# Fitting a minibinder to the helix and strand of a dehydratase

A tryptophan sits in a loop at one end of this binding site, which runs along a helix and a neighbouring strand. The target is 4a-hydroxytetrahydrobiopterin dehydratase from Oceanospirillaceae, and the binder is an 80-residue miniprotein.

Target sequence: MFRLRIQTMSDDRIDDARLQSWLAEHPHWTPVMVAGVPALQRSITLNNFSAALHLANSIAVHAEQQNHHPQLTLSWGKLEVLWWSHDVQGISARDLRLAAQTDREVAETQRRSPV

Starting binder: SKEQIKRELERLREILLSLIERRAALSPEEREARAEAVDEALSAIEEFADRPPGPEPVIQLRADYPGRIIVKANGFVIEL

Backbone model:
Amino acid sequence: MFRLRIQTMSDDRIDDARLQSWLAEHPHWTPVMVAGVPALQRSITLNNFSAALHLANSIAVHAEQQNHHPQLTLSWGKLEVLWWSHDVQGISARDLRLAAQTDREVAETQRRSPV
Amino acid sequence: SKEQIKRELERLREILLSLIERRAALSPEEREARAEAVDEALSAIEEFADRPPGPEPVIQLRADYPGRIIVKANGFVIEL
């Protein structure tokens, strides 16, 4: 199956200079390695499990709309979000866009339920 | 609240079933198996939500390949 290669990995994969500029503007995100693949990670503390689940669903709606999905790890009062692109074995423009959108959802959630 | 958790789990169910529906070329048997896995994972998540707080992560949703979703709940790992 070569549909991902036809879309080309080089068109979607960001270079290091762009990534560093983006990280400077989005300080909540940390670059990490997941099984040898670069990803963007953010951990969010919340008041309870229900709040973490609500935020996860809010993020999942955007993922669904863009057909690109994160790794979400829920525990009591915590949500960990990982954005990465398997098809390019790293971080793509999709991940940057959706990570920024994640920041907006977190800010919305925190505005409704101040800590 | 328990009612809010139930609503959020139903919303998550709709999202996961939509992803299964959009997986091209799944056989009817594969589609049914994945829907059952979704129900199993959500039952496990609901069971966890009734427990006292703990430090361990219990729910993990991820996509390893375009259109592949992995649900982890309370020690269970279900691949969609």

Nothing here is measured: the structures are computed, and each effect on binding is judged from the modelled interface.

The binder's helix 1 lies along the target helix, while its strand 1 pairs with target L72 and L74. Every mutation is made in the binder, on the best design so far, and target residues are always marked as such.

## Helix 1 and the ends of strand 1

In helix 1, L12 grazes target N57 and R22 forms a salt bridge with target E64. If the budget covers only predicted gains in binding, does L12→A with R22→D qualify?

Prediction: It doesn't; binding goes down. The mutant has no reliable pose, so its contacts cannot be read. Aspartate may repel target E64, but the smaller side chain at 12 could also matter.

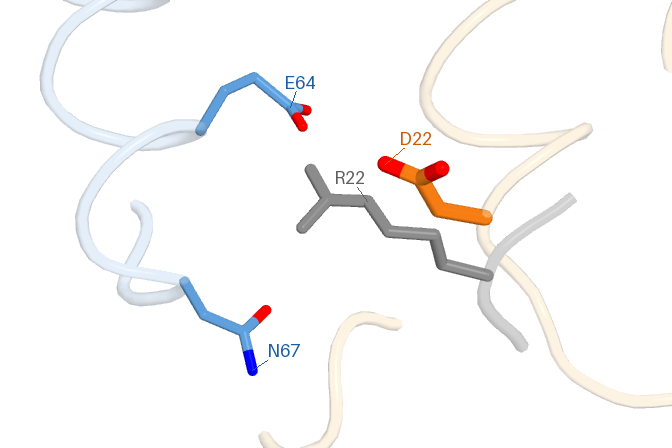
R22→D beside target E64 and N67, with the old side chain gray, the new one orange and target residues blue. The close-ups each come from a single predicted structure, whose polar contacts are dashed; the text goes by what most predictions agree on, which may be fewer bonds.

A63, in strand 1, only brushes target H69, P70 and W84. Is A63→P expected to cost any binding?

Prediction: No, it gains binding, and the mutation is carried forward. P63 packs against target P70 and Q71. Its ring probably fills the space better and may stiffen this end of the strand.

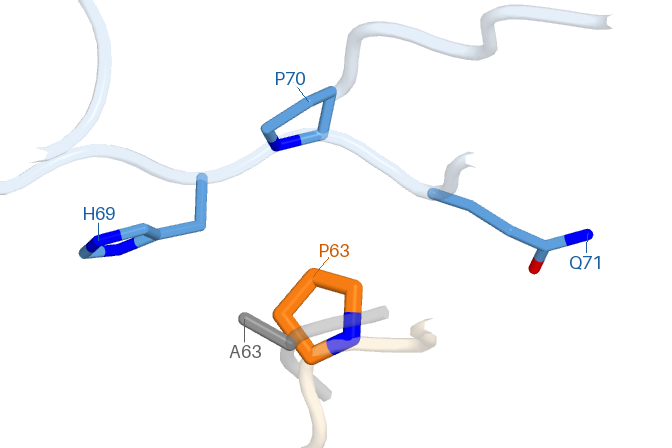
A63→P with target H69, P70 and Q71.

E8, in helix 1, rests on target L53 and H54 and hydrogen-bonds to target H54 and N57. True or false: E8→L strengthens predicted binding.

Prediction: False; binding gets much weaker. Leucine keeps the packing and a backbone hydrogen bond to target N57, but cannot make side-chain hydrogen bonds. R11, L19 and R62 also lose contacts, so the cost may reflect a wider shift in this particular design.

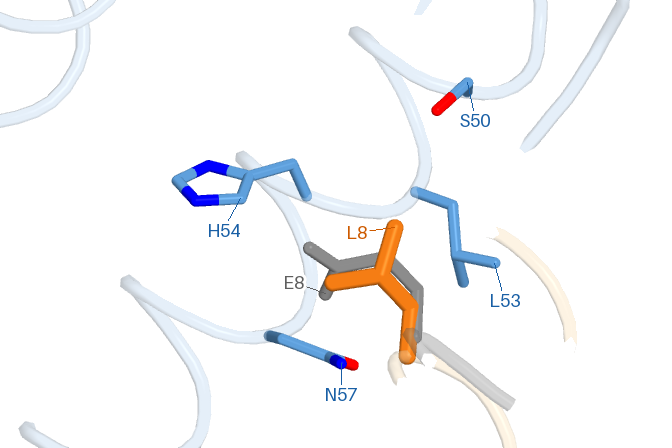
E8→L with target S50, L53, H54 and N57.

S18, in helix 1, lightly touches target E64, and loop residue P52 leans on target W76. What is the computed verdict on S18→G with P52→N: tighter, looser or the same?

Prediction: Looser. G18 makes no lasting contact, N52 only skims target W76, and R22 loses a hydrogen bond to target N67. Glycine may loosen the helix, or the tryptophan may miss the proline ring.

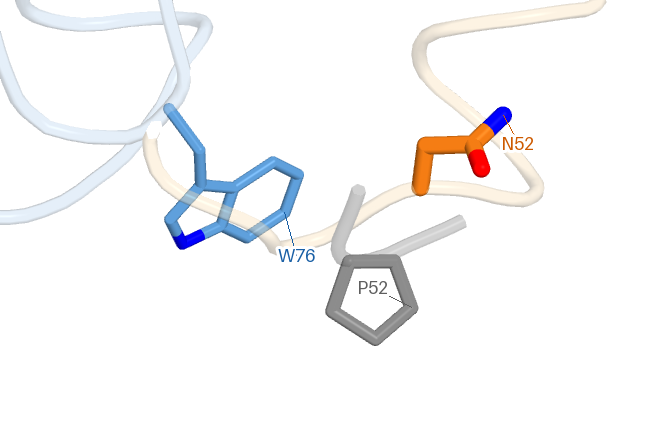
P52→N beside target W76.

Return to E8, with its hydrogen bonds to target H54 and N57. True or false: the E8→D mutant is predicted to bind less tightly than the best design so far.

Prediction: True, by a wide margin. D8 keeps the packing and the bond to target H54, which Q4 now also bonds to, but holds target N57 only through a backbone bond. The charge is unchanged, so shorter reach may be the problem here.

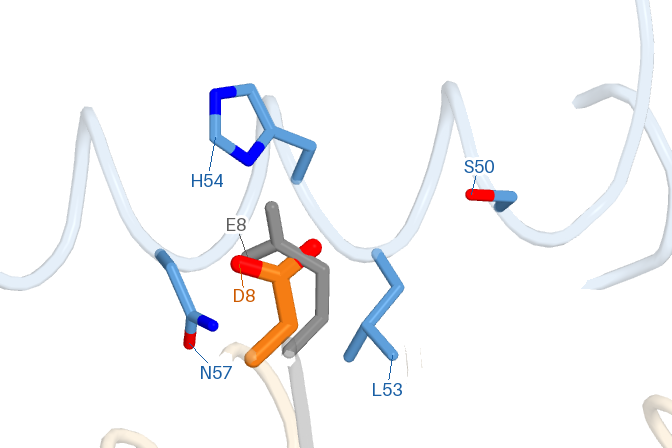
E8→D with target S50, L53, H54 and N57.

Now pair E8→D with L19→I, further along helix 1, where leucine packs against target E64. If built, would this mutant be expected to outbind the best design so far?

Prediction: Probably not; it would fall short. D8 again lacks the side-chain bond to target N57, while I19 still meets target E64. P57 and V58 lose contacts, including a backbone bond to target L74. The contacts do not explain why the drop is smaller than with E8→D alone.

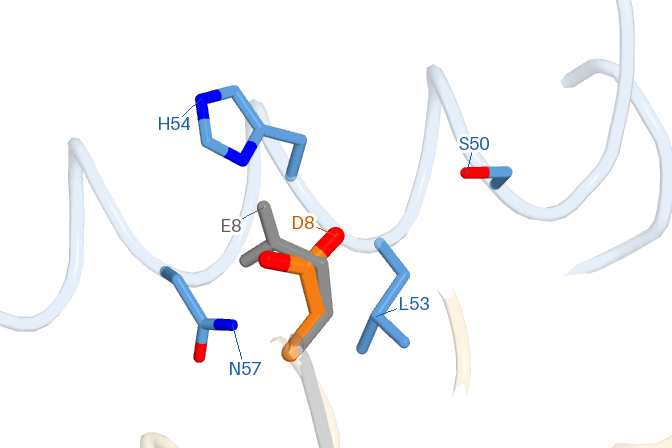
E8→D, in the double mutant, with target S50, L53, H54 and N57.

## The loop before strand 1 and the surrounding interface

Loop residue P55 has no regular contact with the target. With room only for predicted improvements, does P55→Q make the cut?

Prediction: It doesn't; binding falls. Q55 also stays clear of the target. E56 gains contact with target W76, but P57 leaves target T73, V58 leaves target F49, and R22 loses its bond to target N67. The proline may shape the loop so that its neighbours can dock.

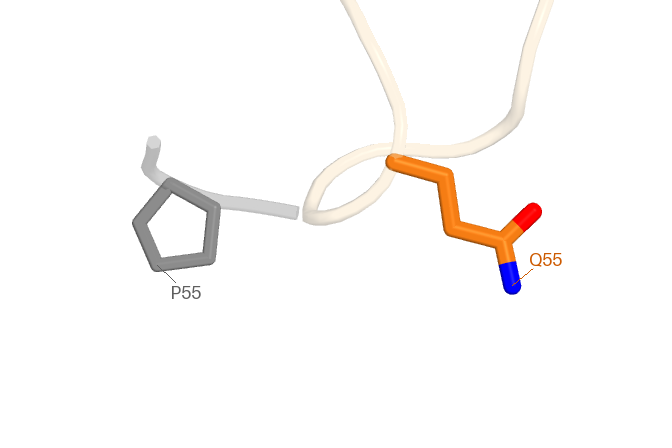
P55→Q, with the old binder laid onto the new pose and no target residue near enough to draw.

L9, in helix 1, packs against target L53, and loop residue E56 grazes target S75. Does L9→M with E56→I cost anything in modelled binding?

Prediction: Yes, a great deal. M9 still meets target L53, while I56 has no stable contact. P57 and V58 lose their hold, including the backbone bond to target L74. Frayed strand pairing is a plausible cause, though either mutation could be responsible.

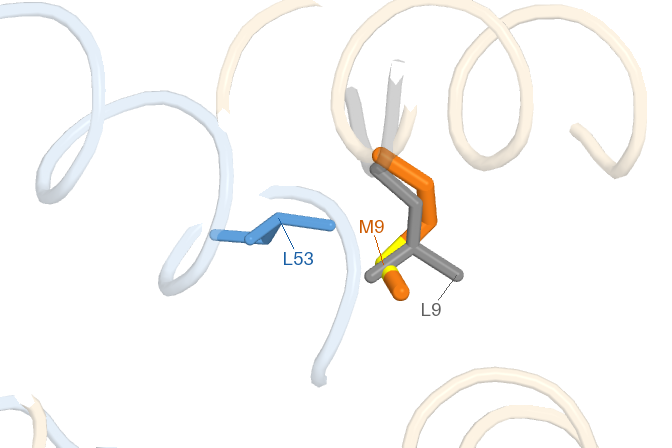
L9→M beside target L53.

L12 makes only slight contact with target L53 and N57. True or false: L12→R improves predicted binding.

Prediction: False; binding gets far weaker, and no trustworthy pose emerges. Leucine may support the binder's own packing beside the interface, a job that would suit neither a long, charged arginine nor the small alanine tried earlier.

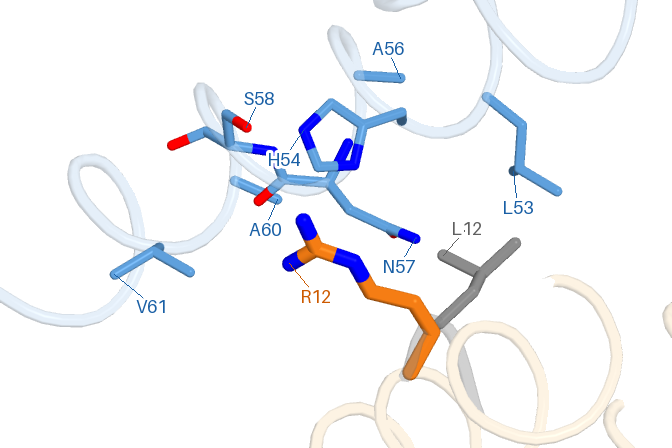
L12→R laid onto the earlier design's pose, near target L53, N57, A60 and V61.

Loop residue P53 rests on target W76, and R62 in strand 1 lies against target Q71. Is P53→A with R62→E predicted to bind tighter, looser or the same?

Prediction: Looser. A53 loses the tryptophan, and E62 hardly reaches target Q71. Both packing contacts fade together, so their shares of the loss are unknown.

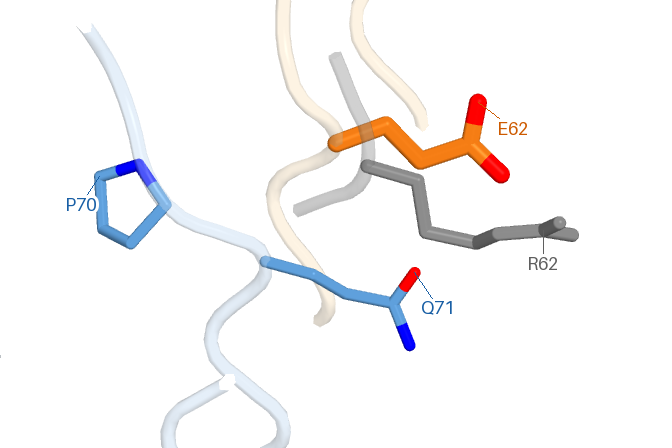
R62→E with target P70 and Q71.

V58, in strand 1, packs against target F49 and pairs backbones with target L74; loop residue Y65 lies on target H86. True or false: V58→L with Y65→H lowers predicted binding.

Prediction: True, it binds less tightly. L58 keeps both interactions, H65 loses target H86, and I15 slips off target E64. Valine generally suits strands better than leucine, which may matter, but neither mutation is tested alone.

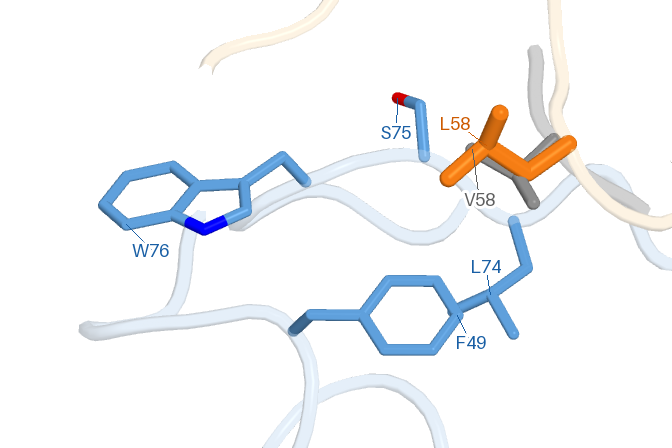
V58→L with target F49, L74, S75 and W76.

## Around target L74, E64 and H86

L19 packs against target E64, while I59 in strand 1 both packs and pairs backbones with target L74. Would a mutant built with L19→M and I59→F be expected to beat the best design so far?

Prediction: Most likely, yes, and both mutations are carried forward. M19 reaches target H69 as well as E64, and F59 keeps its hold on target L74. I15 shifts from target E64 to N57 and V61, and R22 trades its bond to target N67 for one to the target E64 backbone. Together, the longer and larger side chains may fill the interface better.

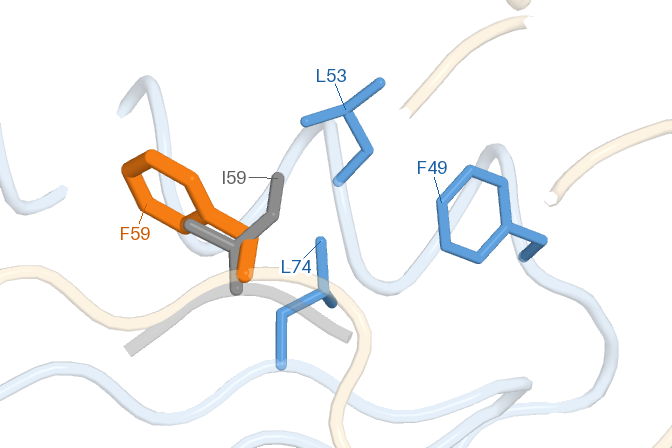
I59→F with target F49, L53 and L74.

Loop residue G54 skims target W76, and D64 in strand 1 skims target H86. On a budget for predicted gains only, does G54→H with D64→E qualify?

Prediction: It qualifies; binding goes up, and both mutations are kept. The new residues touch the same partners just as faintly, so the contacts do not explain the gain.

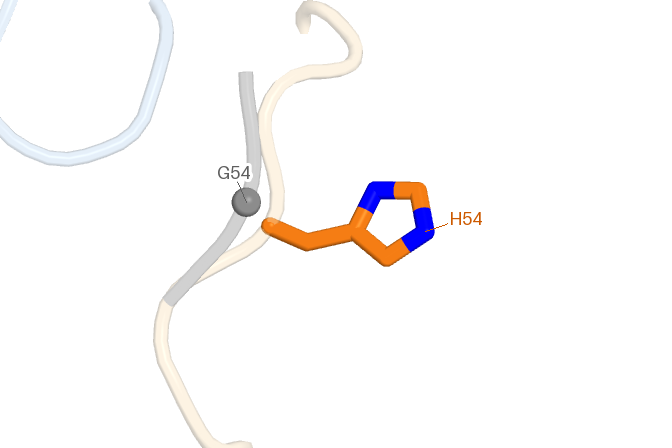
G54→H, with no target residue near enough to draw.

S18 now hydrogen-bonds to target E64, and Y65 still lies on target H86. Is there a predicted cost to S18→A with Y65→E?

Prediction: No cost; binding holds, and the best design so far stays. Both new side chains only brush their partners. However, binder P63 and E64 gain backbone hydrogen bonds to target H86, and P66 packs against it, which may compensate.

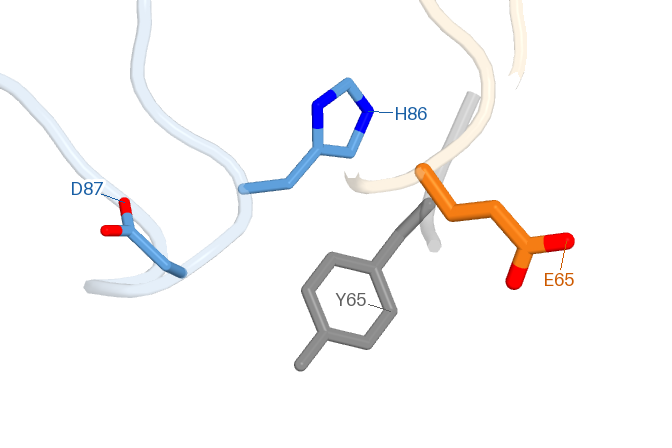
Y65→E with target H86 and D87.

M19 packs against target E64 and H69, while R22 holds target E64 by a salt bridge and a hydrogen bond to its backbone. True or false: M19→N with R22→N strengthens modelled binding.

Prediction: False; binding weakens sharply. N19 hydrogen-bonds to target E64, but N22 makes no steady contact. S18 loses its bond, and P63 comes away from target P70 and Q71. Short, neutral amides seem a poor substitute for nonpolar packing and a charge pair.

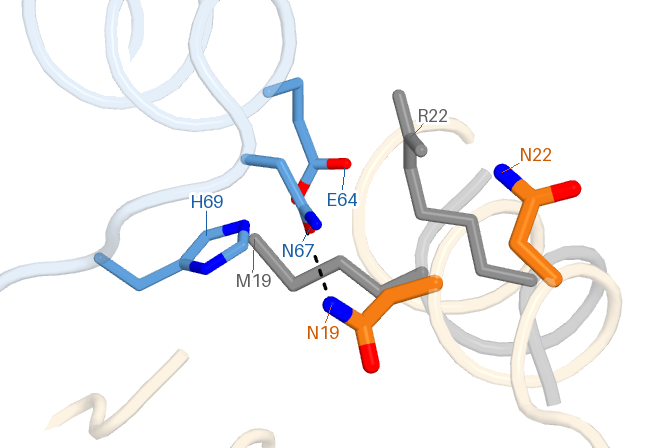
M19→N and R22→N with target E64, N67 and H69.

Y65, which lies on target H86, now changes alone. What is the computed verdict on Y65→R: tighter, looser or the same?

Prediction: The same, so tyrosine stays. R65 scarcely touches target H86, and binder P63, E64 and P66 again engage it instead. Since glutamate gives a similar picture, charge here seems to matter little.

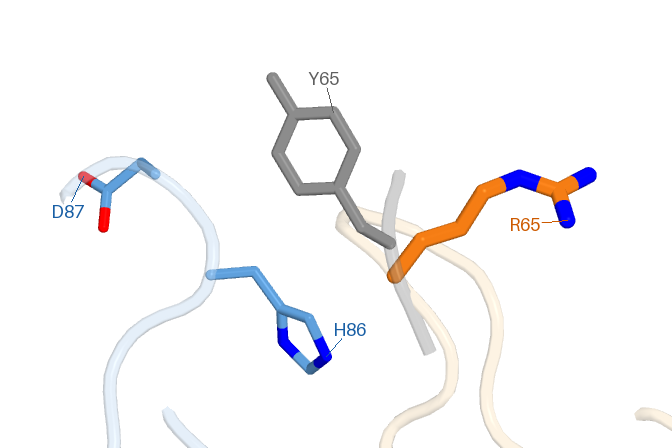
Y65→R with target H86 and D87.

## Helix contacts and the loop after strand 1

M19 covers target E64 and H69, and F48 in helix 2 packs against target F49 and W76. True or false: M19→N with F48→L is predicted to bind less tightly than the best design so far.

Prediction: True. N19 bonds to and packs against target E64 but misses target H69, and L48 loses both aromatic partners. S18 loses its hydrogen bond and V58 its packing on target L74. Reduced nonpolar contact at either site could account for the drop.

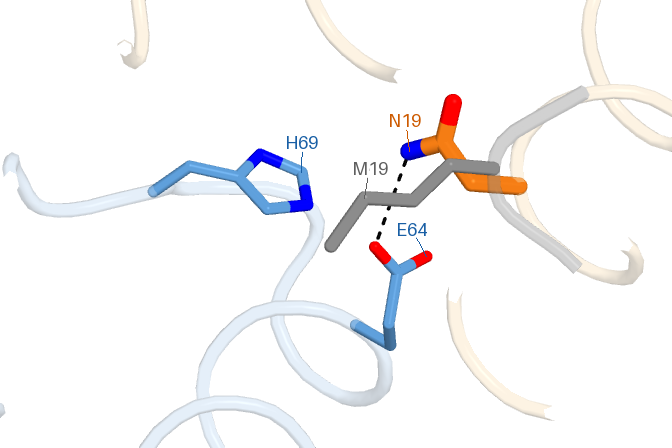
M19→N with target E64 and H69.

E8 still hydrogen-bonds to target H54 and N57, and R62 lies against target Q71. If built, would E8→L with R62→I be expected to outbind the best design so far?

Prediction: Probably not; they would be even, so neither mutation is kept. L8 loses the side-chain bonds but adds packing on target S50. I62 keeps target Q71, Q60 loses it, and L61 gains packing on target L72. The earlier penalty for E8→L evidently depends on context: strand-friendly isoleucine or the mutations adopted since may offset it.

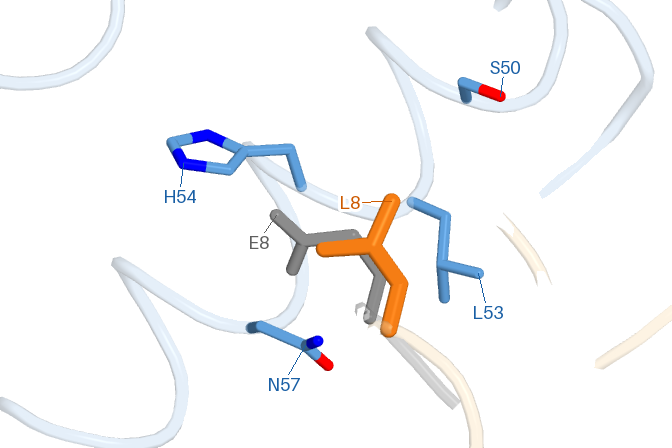
E8→L, in the double mutant, with target S50, L53, H54 and N57.

Consider Y65 and its contact with target H86 again. If only predicted gains are worth making, does Y65→T qualify?

Prediction: It doesn't; binding is flat. T65 merely grazes target H86, while the backbones of binder P63 and E64 bond to it and P66 packs against it. The loop appears to have another way to hold this histidine.

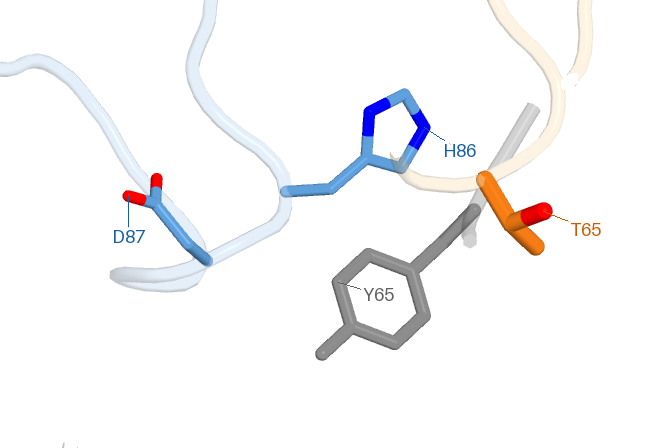
Y65→T with target H86 and D87.

## The whole interface

The overall best design carries L19→M, G54→H, I59→F, A63→P and D64→E. It is predicted to bind far better than the starting binder, with a confidently modelled interface.

Final binder: SKEQIKRELERLREILLSMIERRAALSPEEREARAEAVDEALSAIEEFADRPPHPEPVFQLRPEYPGRIIVKANGFVIEL

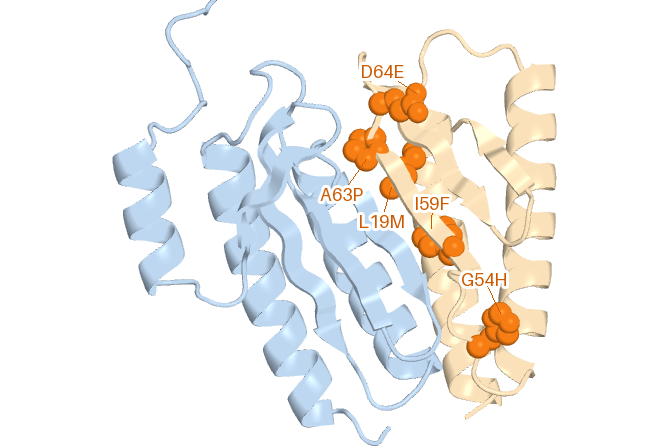
The final complex, with the target pale blue, the binder pale orange and the mutated side chains as orange spheres.

Along the target strand, the predictions favor backbone pairing from binder residues 58, 59 and 61, with proline at 63 against target P70 and Q71. Proline at 63 is the only gain traced to a single mutation. Target F49 and W76 appear to want nonpolar partners such as F48, P53 and V58, and P55 is worth keeping although it makes no steady contact.

Along the target helix, the predictions favor leucine at 12, a long nonpolar side chain at 19 and arginine at 22 facing target E64. Glutamate is the safest choice at 8, though leucine is tolerated in one context. Position 65 accepts charged or small polar side chains without predicted gain. The changes to avoid are aspartate at 8, arginine at 12, short polar residues at 19 and 22, and those that pull the start of strand 1 away from the target.